A minibinder for the Obg domain of Porphyromonas gingivalis

The surface covered by this binder was a short helix and its neighbouring loops, together with residues from both ends of the target chain. It mixed aromatic and aliphatic side chains with charged groups and exposed backbone. The target was the Obg domain of the GTPase Obg from Porphyromonas gingivalis.

Target sequence: SNFVDYVKIYCRSGKGGRGSTHFRREKYIPKGGPDGGDGGRGGHVFLRGNRNYWTLLHLRYDRHIMATNGQSGGAKRSTGANGEDRIIEVPCGTAVYDADTGEFITDITEHGQQVMLLQGGRGGHGNTFFKTATNQAPRYAQPGEPAQERMVIMQLKML

The starting binder, a helical protein of 65 residues: NEIVAEALREFLAFAERNRGKRSAAREIHERAERLGDLMVREGSSDEEIPAFIRLVHEIMKGNAQ

All structures and binding outcomes here were computed, and none was tested by experiment.

The binder's second and third helices faced the target. From the second, His29 hydrogen-bonded to target Asp5, while Glu33 and Asp37 formed salt bridges with target Arg60. From the third, Ile53 and Val56 lay against target Leu57, and Lys61 and Ala64 against target Trp54. This design was the first baseline, meaning the best so far, from which each mutant was made and against which it was judged.

The first mutant, G36F, V40W and I49A, was far less likely to bind, by the model. All three positions had bordered target Tyr61, with Val40 resting against its ring. The mutant could not be placed reliably. Two bulky aromatics may have crowded the tyrosine.

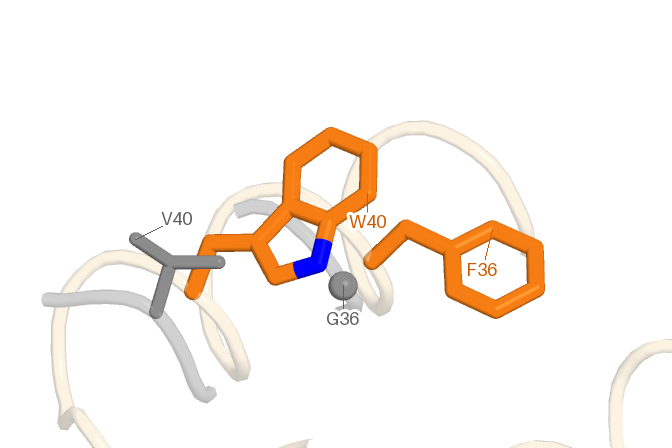
V40W and G36F, with the old binder overlaid on the new pose, old side chains gray and new ones orange; target residues, otherwise blue, are too distant to appear. The close-ups each come from a single predicted structure, whose polar contacts are dashed; the discussion ignores those that don't recur across predictions.

With D37F and I53T, predicted binding was much weaker. Binder Asp37 had bonded to target Arg60 and Tyr61, and Ile53 had nestled against target Leu57, His58 and Tyr61. No dependable pose emerged, plausibly because a charge pair and a hydrophobic anchor went at once.

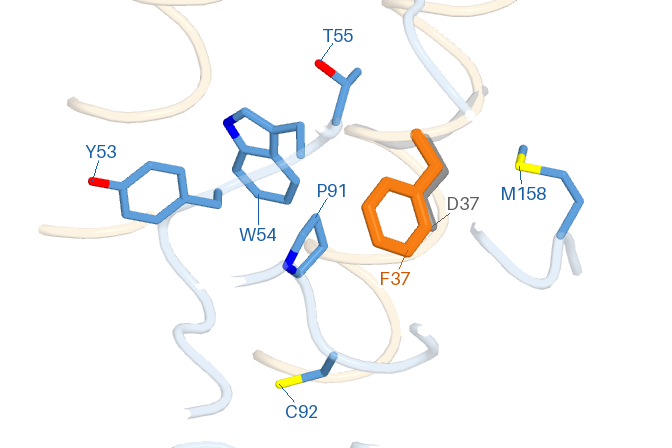
D37F, old binder overlaid on the new pose, near target Tyr53, Trp54, Thr55 and Met158.

H57N and K61R, both in the third helix, improved the modelled interface. Histidine had leaned on target Tyr53 and Thr55, whereas asparagine hydrogen-bonded to the backbone of target Trp54 and Thr55. A short amide suits an exposed loop because it can both donate and accept hydrogen bonds. Arg61 lay against Trp54 as lysine had, and binder His29 gained contact with target Leu57. Both substitutions entered the baseline, their separate contributions unknown.

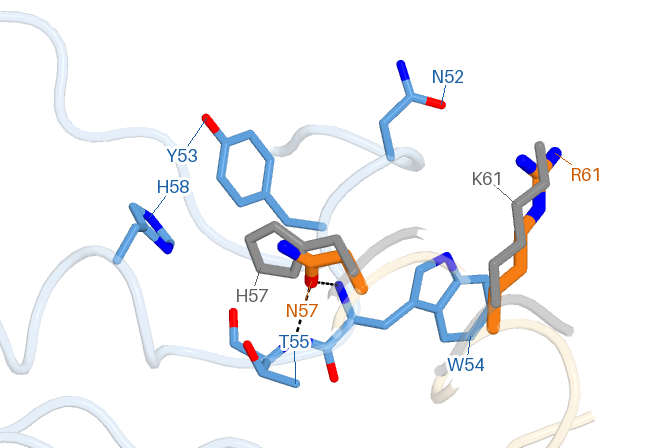
H57N and K61R with target Asn52, Tyr53, Trp54, Thr55 and His58.

The mutant carrying R22M, D37Q and V40K was predicted to bind far more weakly, and its placement was uncertain. Binder Arg22 had hydrogen-bonded to the backbone of target Leu159. Neutralising Asp37 while putting lysine in place of the valine beside target Tyr61 probably made this face too positive for target Arg60.

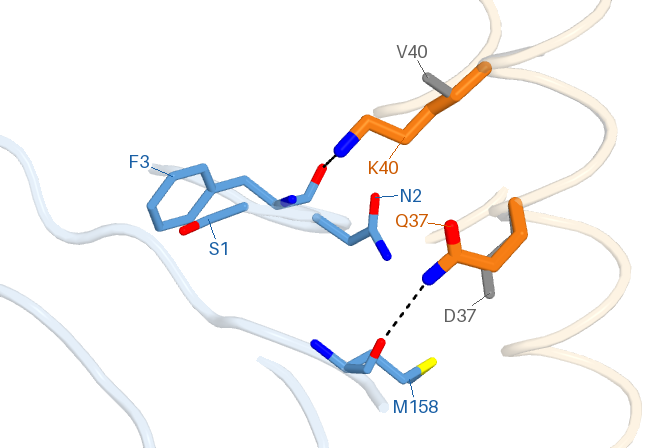
D37Q and V40K, old binder overlaid on the new pose, near target Ser1, Asn2, Phe3 and Met158.

R26Y, V40W and I53Q made binding much less likely, by the model. The replaced residues had touched target Phe3, Tyr61, and Leu57 with His58, respectively. There was no trustworthy pose to inspect, but polar glutamine seems a poor partner for leucine, and tryptophan may have been too large.

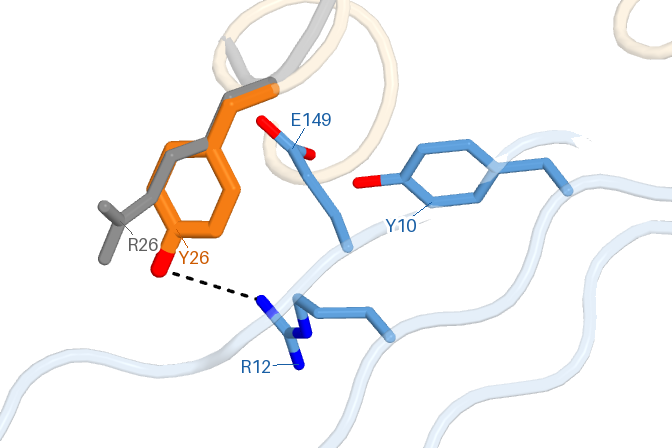
R26Y, old binder overlaid on the new pose, near target Tyr10, Arg12 and Glu149.

Under G36F, D37L and N57Q, the modelled interface deteriorated sharply, leaving no clear binding arrangement. Leucine could not replace the salt bridge from binder Asp37 to target Arg60. Glutamine kept the amide of Asn57, though its extra carbon may have misaligned it with the target backbone.

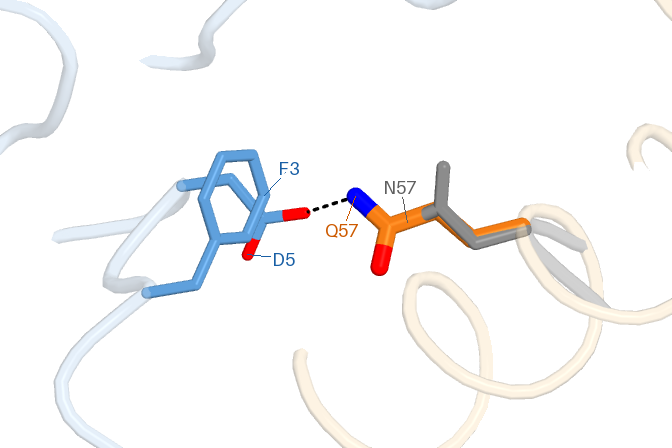
N57Q, old binder overlaid on the new pose, near target Phe3 and Asp5.

I3A and M60F left predicted binding about the same and were not kept. Position 3, in the first helix, had no lasting target contact either way. Phe60 retained methionine's contacts with target Thr55 and Met158 and added Trp54, while binder His29 lost target Leu57.

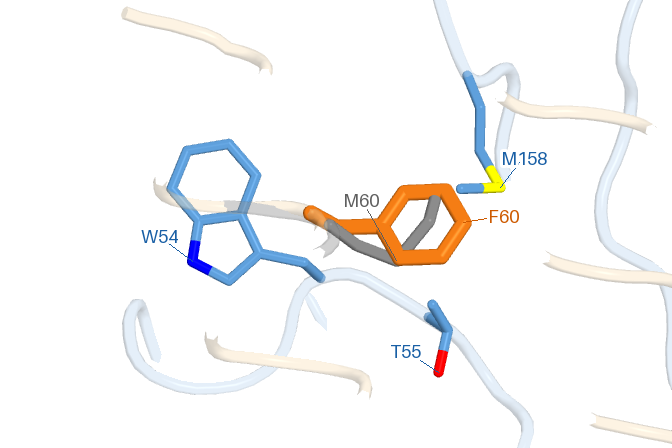
M60F with target Trp54, Thr55 and Met158.

The combination A25I, R26E and N57H was predicted to bind more weakly. Ile25 reached target Leu159, and Glu26 traded target Phe3 for backbone bonds to Ser1 and Asn2. The restored histidine bonded to the backbone of target Trp54 but not Thr55, and binder His29 slipped off target Phe3 and Leu57. These losses may have outweighed the gains at the target's chain ends.

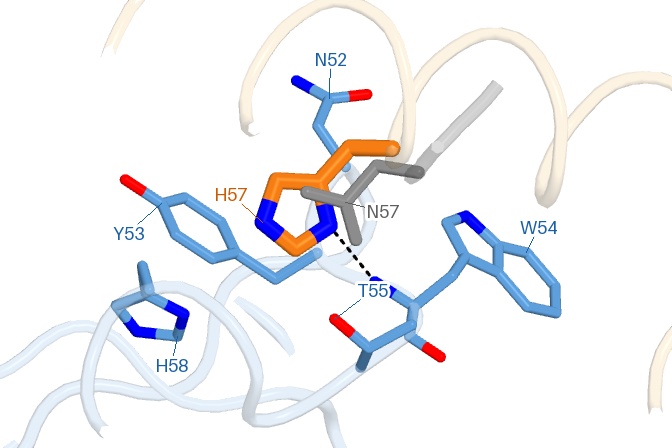
N57H with target Asn52, Tyr53, Trp54, Thr55 and His58.

By the model, V56L, N57H and R61S left the binder far less likely to bind, with no reliable pose. Val56 had touched target Leu57, Asn57 the loop backbone, and Arg61 target Trp54. Histidine had been tolerated at 57 before, so the larger leucine or a serine too short to cover Trp54 probably contributed.

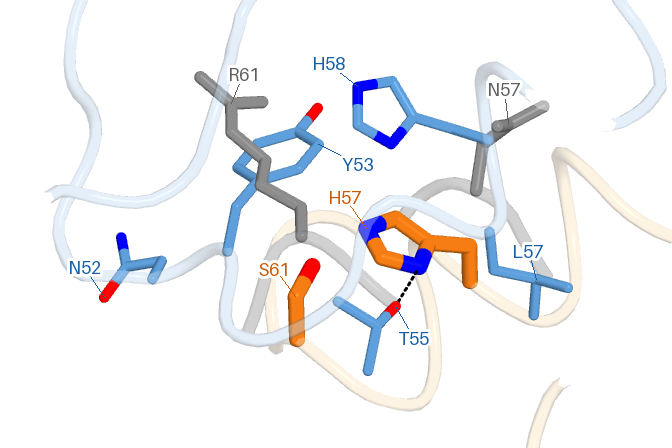
N57H and R61S, old binder overlaid on the new pose, near target Tyr53, Thr55, Leu57 and His58.

E33V, I49Q and Q65Y caused a large deterioration in the modelled interface. Val33 still touched target Arg60 but could not form glutamate's salt bridge, and Gln49 only grazed target Tyr61, where isoleucine had packed. New contacts from binder Tyr65 to target Trp54 and binder Phe52 to target Leu57 evidently did not compensate.

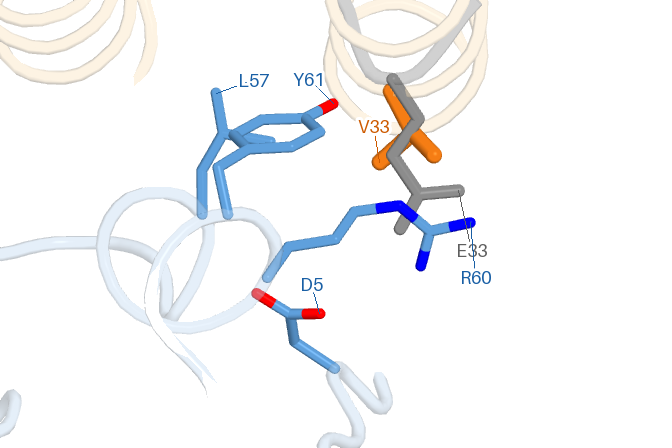
E33V with target Asp5, Leu57, Arg60 and Tyr61.

For R22Y, E33S and A64V, the prediction was much weaker binding. Tyr22 rested on target Leu159 without arginine's hydrogen bond, and Val64 reached beyond target Trp54 to Met158 and Leu159. Binder Arg26 and His29 both left target Phe3, and Ser33 hardly reached target Arg60. Both mutants lacking Glu33 fared badly, suggesting that its salt bridge outweighed any repulsion from nearby target Asp5.

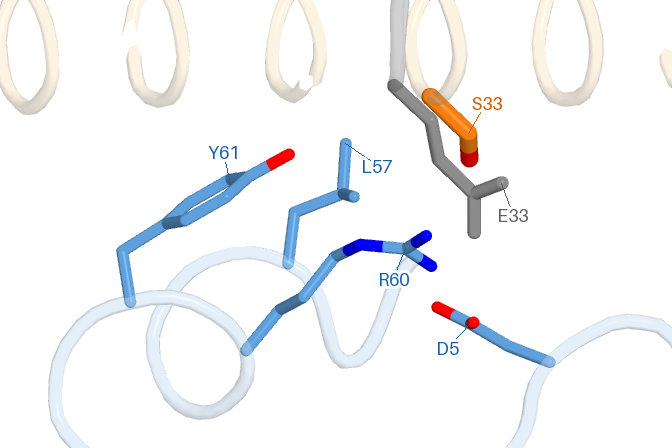
E33S with target Asp5, Leu57, Arg60 and Tyr61.

A mutant with M60I and R61K was about as likely to bind, by the model, so the baseline stood. Ile60 gave up most of methionine's packing, and Lys61 stayed against target Trp54. Since returning to lysine cost little here, H57N was probably the main source of the earlier gain.

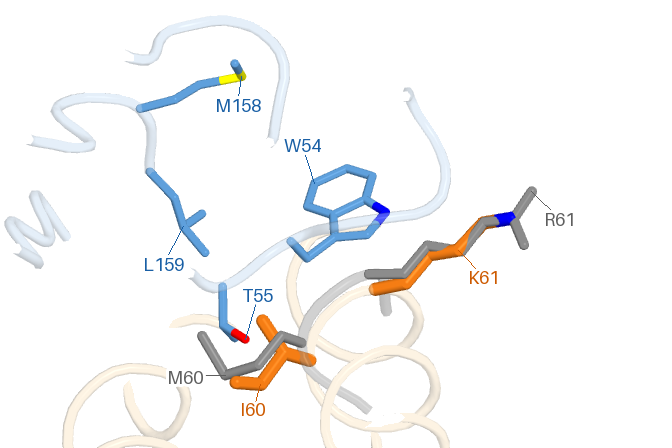
M60I and R61K with target Trp54, Thr55, Met158 and Leu159.

With A25I, S44V and P50R, the binder was predicted to bind more tightly, and all three joined the baseline. Ile25 packed against target Phe3, which binder Arg26 released, whereas alanine had lacked a consistent contact. Positions 44 and 50 made no stable target contact before or after, though removing proline may have steadied the third helix.

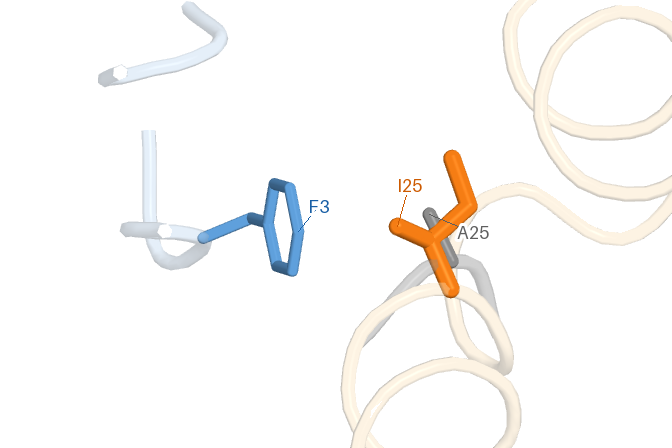
A25I with target Phe3.

S23A and A24S made the modelled interface deteriorate. Neither position, early in the second helix, held the target in either form, so direct contacts do not explain the result. A small helix shift might, since binder His29 lost its packing against target Asp5 and binder Glu33 its salt bridge with target Arg60.

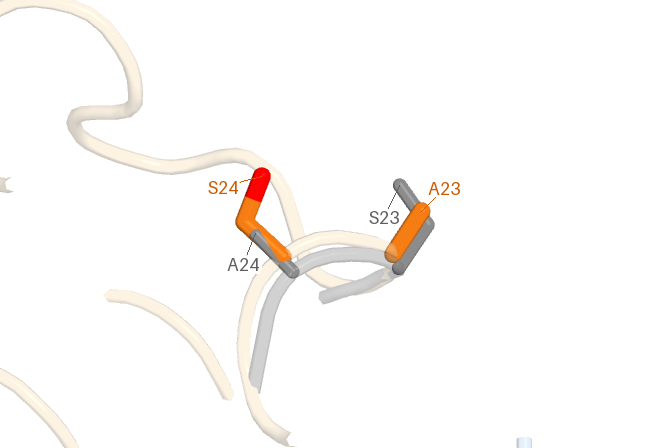
S23A and A24S, with no target residue near enough to draw.

R26A, I49D and N57E gave far weaker predicted binding and no convincing pose. In this baseline, Arg26 had bonded to the backbone of target Asn2, Ile49 had touched target Tyr61, and Asn57 had bonded to the backbone of target Asn52 and Trp54. Losing two hydrogen-bond-donating side chains and charging a hydrophobic contact could each have hurt.

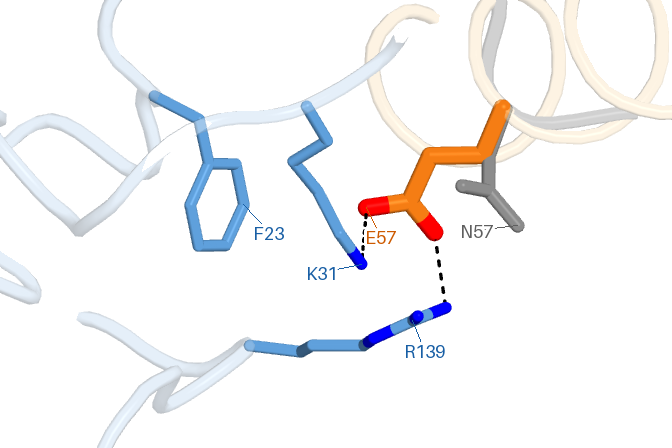
N57E, old binder overlaid on the new pose, near target Phe23, Lys31 and Arg139.

The modelled interface improved with K21R, G36L and V40I, which were carried forward. Where glycine had only brushed target Tyr61, Leu36 packed against target Leu57 and Arg60, plausibly filling a gap while stabilising the helix. Ile40 kept valine's contact with Tyr61, and Arg21, in a loop, held no target residue. Binder Glu33 and Asp37 lost their backbone hydrogen bonds with Tyr61, but binder Asp46 now bonded to it and Arg50 lay against it.

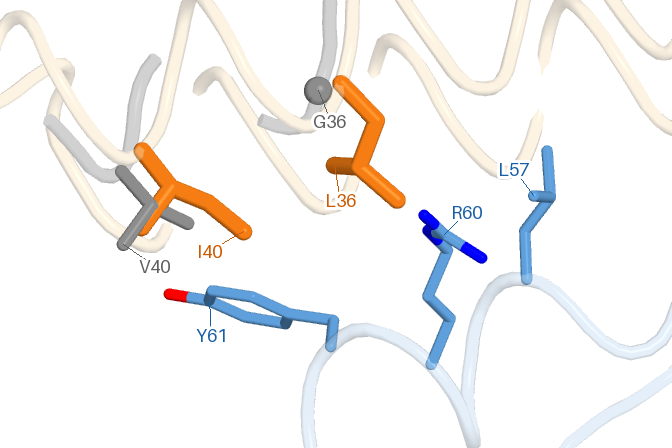
G36L and V40I with target Leu57, Arg60 and Tyr61.

That mutant was the best overall and, by the model, far more likely to bind than the start, with a confidently predicted interface. It carried K21R, A25I, G36L, V40I, S44V, P50R, H57N and K61R.

Final sequence: NEIVAEALREFLAFAERNRGRRSAIREIHERAERLLDLMIREGVSDEEIRAFIRLVNEIMRGNAQ

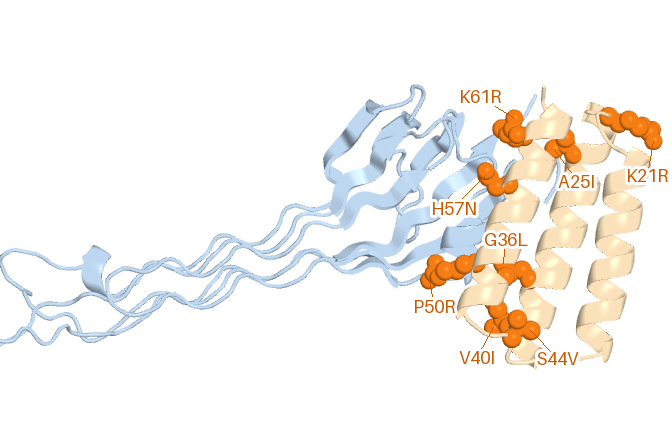
The final complex, target pale blue and binder pale orange, with side chains that differ from the start as orange spheres.

The predictions favored a binder that surrounded target Leu57 and Tyr61 with medium-sized aliphatic side chains: Leu36, Ile40, Ile49, Ile53 and Val56. Beside these, they favored acids at 33 and 37 for target Arg60, asparagine at 57 for the loop backbone, and arginine or lysine at 61 against target Trp54. Binder His29 bonded to target Asp5 but was never varied, while position 60 tolerated several hydrophobic residues. Because substitutions always came in groups, the warnings are inferences, but the predictions argued against removing either acid, placing large aromatics at 36 or 40, or making 49 or 53 polar.